The target was a sterol-binding protein from Alphaproteobacteria, or possibly one domain of it: MSVDAIAAGIKDKVASSGFDSSIKFDCGDDGILVIDGTEVSTTDKEADCTISVALEDLQAIIDGDLNPTAAFMQGKVKVDGDMSVAMKLGEII

The starting design was a helical minibinder of 88 residues: SSEEMKKKLDELEKLAKEKVSPEAAEKLKKLIDKAKEKIKHPKKKYIENVDELKEKIKGYKPGEDDDDEKAIIFKIILLLIAIIIQYN

Here is the predicted structure of the unmutated complex.
């Protein structure tokens, strides 16, 4: 699964609900996903919350093959910024 | 089973209410409720992931470091978002 495929899967919900903050998933060489307002973009920009994770690790977490706690302990996931932003994202998607 | 997962998410909510601020607990409840609505056929690995997180939260002592509370909250958020995305 690519960053573009993830973006496509949530785009309609973000557009219709709107997001009052901005959050970025930084997958390194595989791309960047930014959710800001009503837009889902793959173009890098500043965000209120940045989650750094390799795309394969993000996919494994989504699929249930990688425990998020283990990912943090192994240094695979890094969070910068306001974590309440991530909570708001879960409410709209 | 979905019933088993919903039970474990209820237990996670209870633990969160004991361990984090009331404001954070209320926001986490909204996410937990949404995840419970979307779960139909949870993978065994998801159930194991929730159990492991519950054990980590049980060991957390409230009122120590704000950074420790933030880490616990984020781990819960990431798990819930993964569930919501998977079953969306």
């Amino acid at each position: 699964m690519s960053v573009d495929a993830i973006a496509a899967g949530i785009k309609d919900k973000v557009a219709s609900s709107g997001f009052d903050s901005s959050i970025k998933f930084d997958c390194g060489d595989d791309g960047i996903l930014v959710i800001d307002g009503t837009e889902v973009s793959t173009t890098d920009k500043e965000a209120d919350c940045t989650i750094s994770v390799a795309l394969e690790d993000l996919q494994a977490i989504i699929d249930g093959d990688l425990n998020p706690t283990a990912a943090f302990m192994q240094g695979k996931v890094k969070v910068d910024g306001d974590m309440s932003v991530a909570m708001k994202l879960g409410e709209i998607i | 089973s979905s019933e088993e997962m919903k039970k474990k998410l209820d237990e996670l909510e209870k633990l969160a209410k004991e361990k984090v601020s009331p404001e954070a607990a209320e926001k986490l409840k909204k996410l937990i409720d949404k995840a419970k609505e979307k779960i139909k056929h949870p993978k065994k690995k998801y159930i194991e992931n929730v159990d492991e997180l519950k054990e980590k939260i049980k060991g957390y002592k409230p009122g120590e470091d704000d950074d420790d509370e933030k880490a616990i909250i984020f781990k819960i958020i990431l798990l819930l978002i993964a569930i919501i995305i998977q079953y969306n």

The site on the target was mostly helical. It combined nonpolar residues, including I61, I62, P68, F72, M83 and M87, with a polar loop from G64 to N67 and strand residues such as I51 and V79. All structures and effects described here came from computation, and none was measured experimentally. The starting design, which served as the first running best, could not be placed reliably on the target.

## Round 1: N49->Q

N49->Q, in the binder's third helix, came out behind in the prediction. Glutamine kept the amide and extended its reach by one carbon, but neither version had a dependable pose from which to explain the loss.

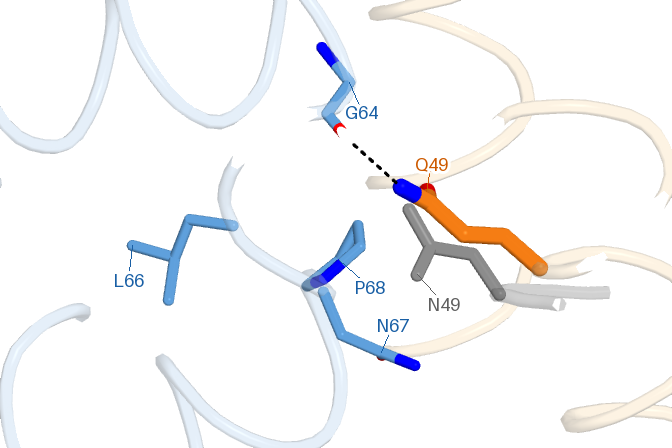
N49->Q near target G64, L66, N67 and P68, with the old side chain in gray, the new one in orange and target residues in blue. Dashes in these pictures mark polar contacts in a single prediction; only those that persist from model to model count as bonds in the text.

## Round 2: L28->W

The change L28->W, in the second helix, was predicted to be deleterious. The bulky indole offered more nonpolar surface than leucine, yet the binder's placement remained uncertain.

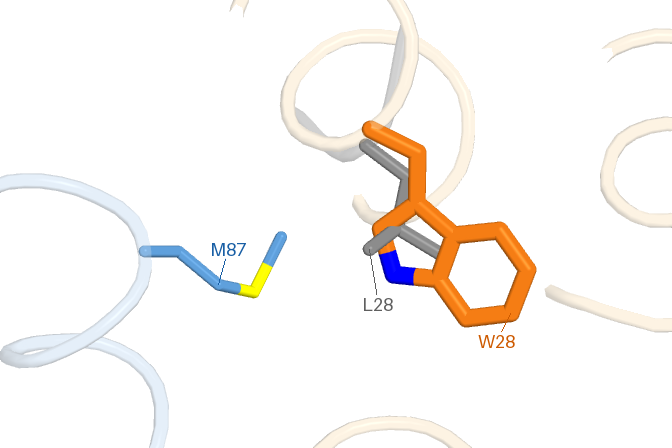
L28->W beside target M87.

## Round 3: A82->N

Predicted affinity fell with A82->N in the fourth helix. No contacts could be assigned with confidence, although asparagine is larger, more polar and less suited to a helix than alanine.

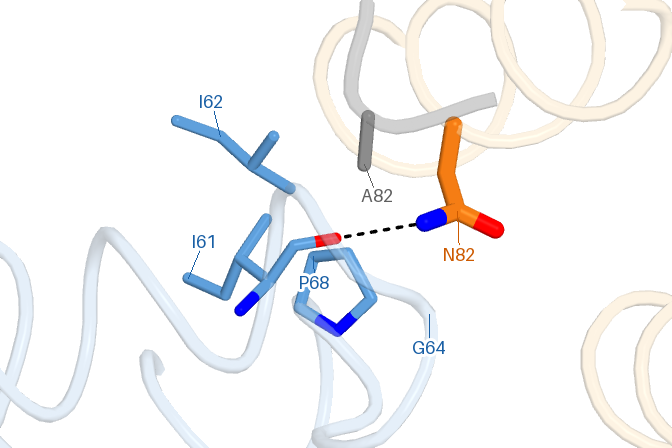
A82->N with target I61, I62, G64 and P68.

## Round 4: K56->A

K56->A was predicted to diminish binding. It removed a long, positively charged side chain from the third helix, but with both poses unresolved, the loss could not be traced to a contact.

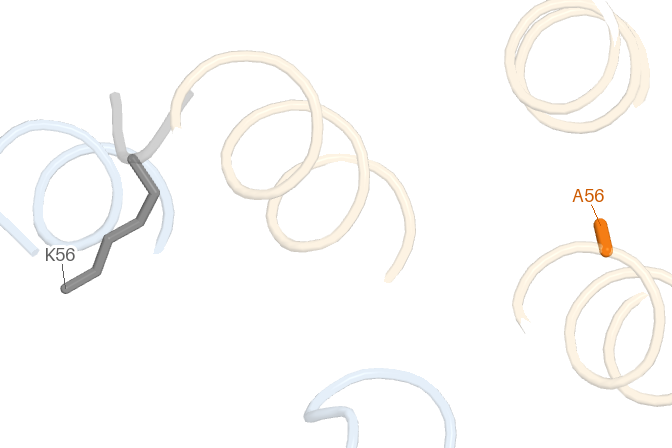
K56->A, with the old binder laid onto the new pose and no target residue near enough to draw.

## Round 5: L78->E

In the fourth helix, L78->E was predicted to destabilize the complex. A carboxylate is costly to bury where leucine is not, though the lack of a trustworthy pose left this explanation tentative.

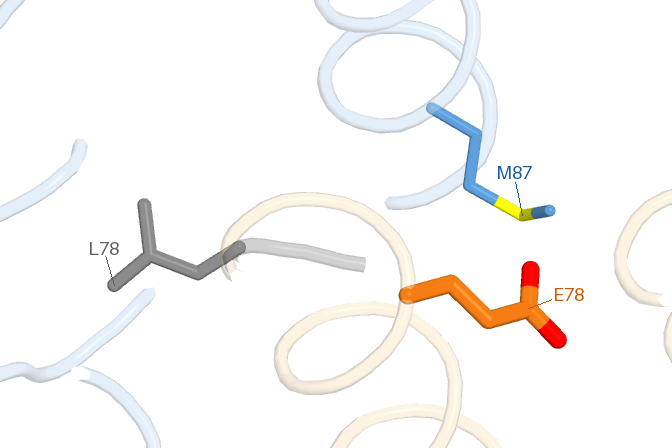
L78->E near target M87, with the old binder laid onto the new pose.

## Round 6: I81->D

I81->D, about a turn further along, also came out behind in the prediction. Aspartate added charge and favors helices less than isoleucine does, but no reliable interface showed whether either mattered.

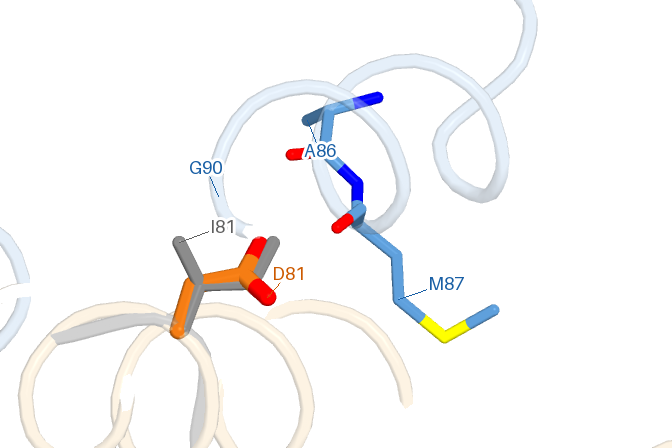
I81->D near target A86, M87 and G90, with the old binder laid onto the new pose.

## Round 7: A82->I

A82->I was predicted to be deleterious, and the pose stayed uncertain. Since polar and nonpolar replacements had both lost to alanine, their extra size was a plausible shared cause.

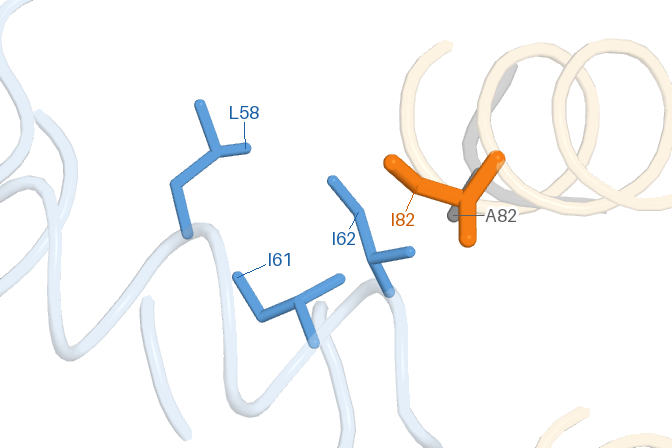
A82->I with target L58, I61 and I62.

## Round 8: L78->Q

With L78->Q, predicted affinity fell, again without a credible pose. Glutamine is uncharged, so this result and that of glutamate together suggested a need for nonpolar character at this position.

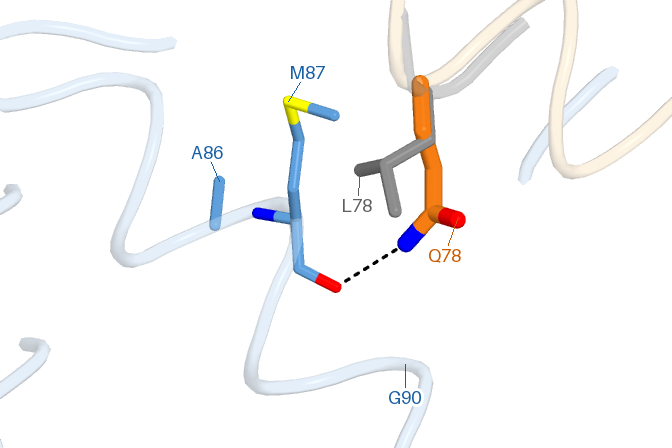
L78->Q near target A86, M87 and G90, with the old binder laid onto the new pose.

## Round 9: K27->P

K27->P, in the second helix, was predicted to be roughly neutral. The binder now took a defined position, with its proline against target M87, but this brought no clear advantage. The starting design remained the running best.

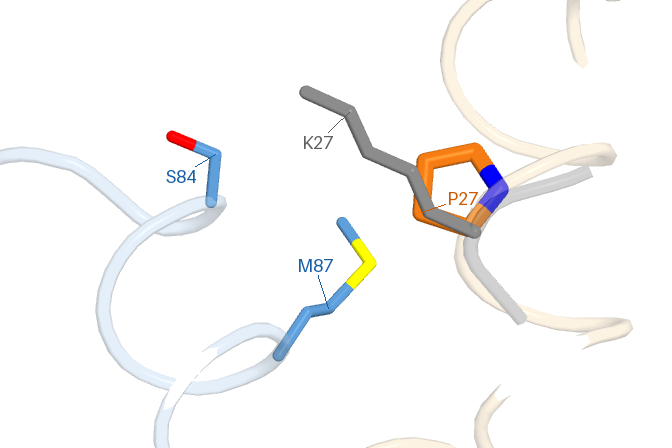
K27->P beside target S84 and M87.

## Round 10: L53->V

The change L53->V, in the third helix, was predicted to boost binding and was carried forward. The leucine version had lacked a dependable pose, whereas the valine version had one. V53 itself only grazed target N67 and T69, too little to explain the gain. The shorter side chain may have acted indirectly, by altering how the binder's helices fitted together.

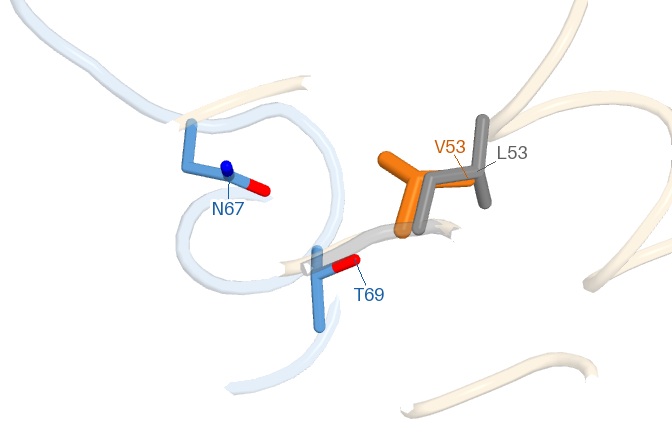
L53->V near target N67 and T69.

## Round 11: N49->L

N49->L came out far behind the new running best in the prediction. Binder N49 had hydrogen-bonded to the backbone of target G64, and had engaged target N67 through packing and through side-chain and backbone hydrogen bonds. With leucine, whose side chain cannot form such bonds, the defined pose was lost. Taken with the earlier glutamine result, this suggested that the loop suited an amide of asparagine's length.

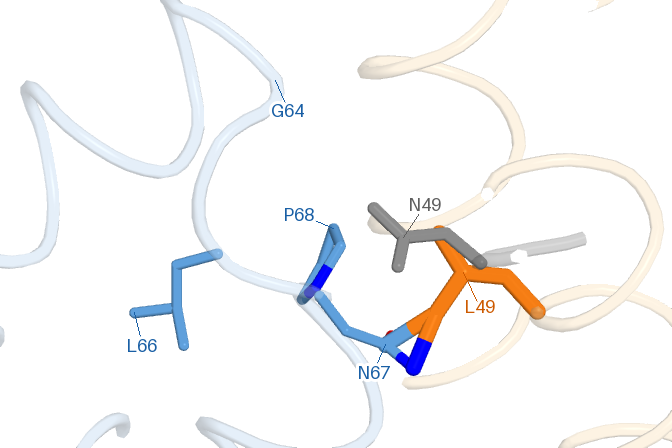
N49->L with target G64, L66, N67 and P68.

## Round 12: A82->I

Tested on the design carrying V53, A82->I was predicted to destabilize the complex severely. The alanine methyl had rested against target I61, and the isoleucine variant could no longer be placed reliably. The helices probably approached too closely here to admit a branched side chain.

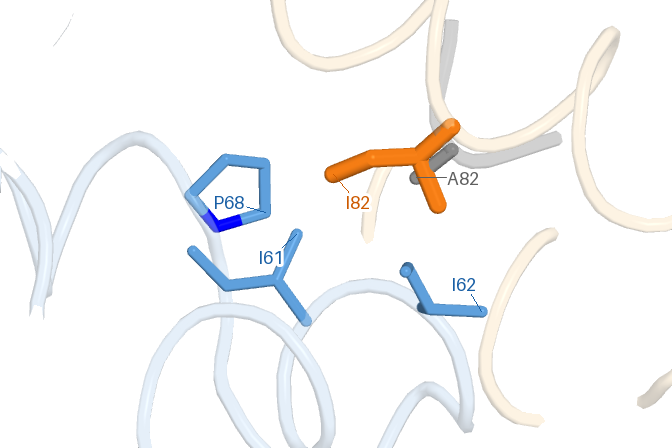
A82->I with target I61, I62 and P68.

## Round 13: I77->F

Predicted affinity rose with I77->F in the fourth helix, and the change joined the running best. Phenylalanine lay against the same target residues as isoleucine had: M83, A86 and M87. Its broad ring probably covered this nonpolar patch more fully, since flexible methionines mold well to aromatic faces. Elsewhere, binder K27 gained contact with target S84, binder L31 with target E91 and binder I73 with target M87, while binder I84 lost touch with target I93.

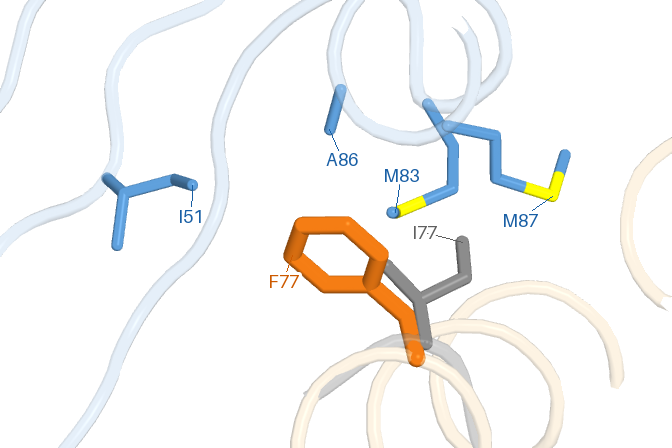
I77->F among target I51, M83, A86 and M87.

## Round 14: F77->R

F77->R was predicted to diminish binding sharply. The ring's packing against target M83, A86 and M87 gave way to an uncertain pose. Arginine is also large, but these side chains offered no partner for its charge, which suggested that bulk helped only when it was nonpolar.

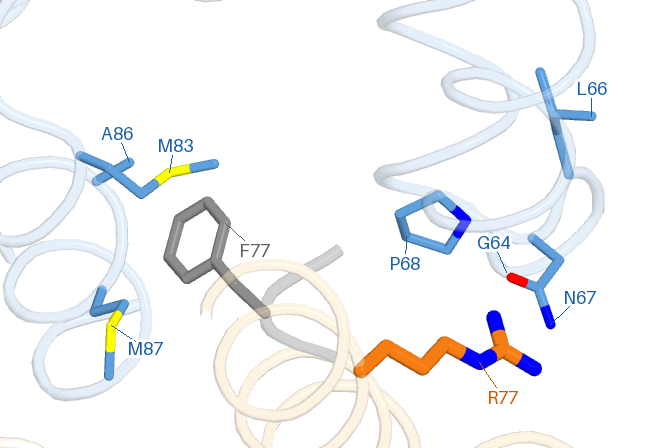
F77->R with target M83, A86 and M87 and the stretch from G64 to P68.

## Round 15: L31->I

In the second helix, L31->I was predicted to be deleterious. Leucine had touched target M87, G90 and E91, whereas isoleucine kept the first two and lost E91. The two side chains are isomers, so shape was the likely cause: branching nearer the backbone left less bulk at the tip.

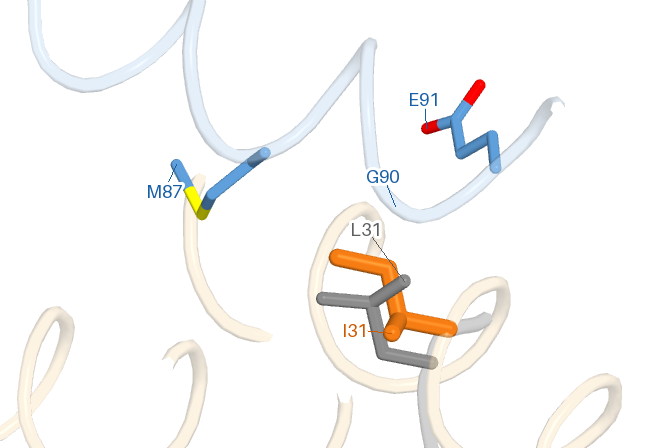
L31->I against target M87, G90 and E91.

## Round 16: A82->I

On the design carrying both V53 and F77, A82->I came out far behind in the prediction. Alanine had by then nestled against both target I61 and I62, and isoleucine again left no reliable pose. The same direction of effect in every background supported a tight limit on size.

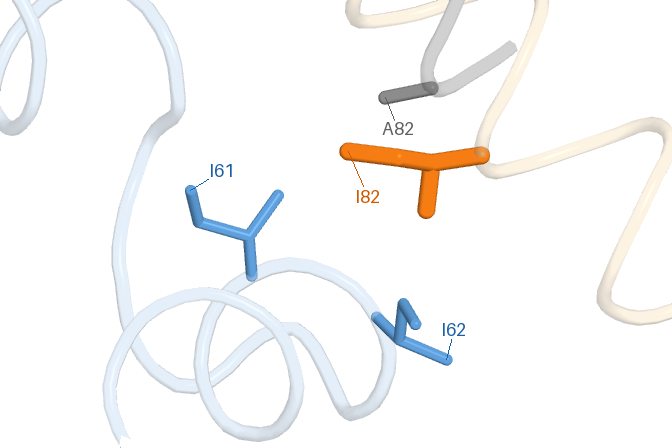
A82->I beside target I61 and I62.

## Round 17: K75->I

K75->I, in the fourth helix, was predicted to stabilize the complex and was kept. Lysine had lain against target T69 and F72, and isoleucine retained both while also reaching target P68. A compact hydrocarbon probably suited this largely nonpolar surface better than a flexible, charged chain. Binder N49 and L79 also gained contact with target P68, and binder F74 with target K78, while binder A82 lost its contact with target I62.

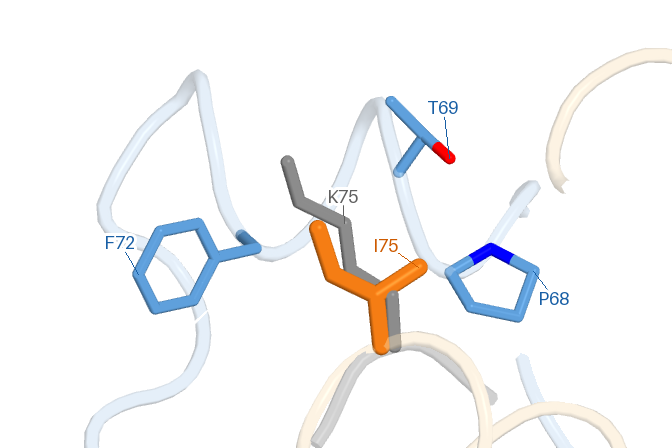
K75->I with target P68, T69 and F72.

## Overall design and target preferences

The best design combined L53->V, K75->I and I77->F: SSEEMKKKLDELEKLAKEKVSPEAAEKLKKLIDKAKEKIKHPKKKYIENVDEVKEKIKGYKPGEDDDDEKAIIFIIFLLLIAIIIQYN

It came out far ahead of the start in the prediction and had a confidently modelled interface.

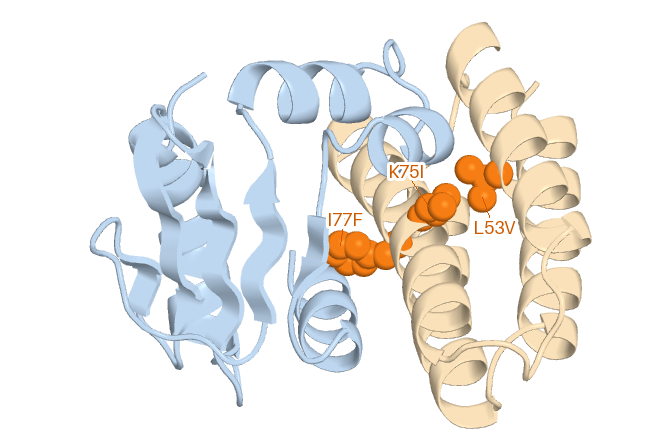
The whole complex, with the target in pale blue, the binder in pale orange and side chains that differ from the start as orange spheres.

The predictions favored a nonpolar face on the binder's fourth helix. At its center, aromatic F77 covered target M83, A86 and M87, and aliphatic I75 met target P68, T69 and F72. Binder F74, which was never varied, spanned target I51, F72, V77 to V79 and M83. Binder L78 lay against target P68 and V77, and binder I81 against target I93, while position 82 needed a residue as small as alanine opposite target I61.

The flanking helices supplied the polar contacts. In the third, the predictions favored asparagine at 49 for hydrogen bonds to target G64 and N67, and valine over leucine at 53. Nearby, binder K45 formed a salt bridge with target D65, and binder E52 hydrogen-bonded to target N67. In the second, leucine was preferred at 31, beside target M87, G90 and E91, and binder K34 bonded to the backbone of the latter two.

The predictions argued against charge at binder positions 75 and 77, added bulk at 82, isoleucine at 31 and loss of the short amide at 49. Polar residues at 78 and 81, tryptophan at 28 and alanine at 56 were also disfavored, although these were tested only while the pose was uncertain.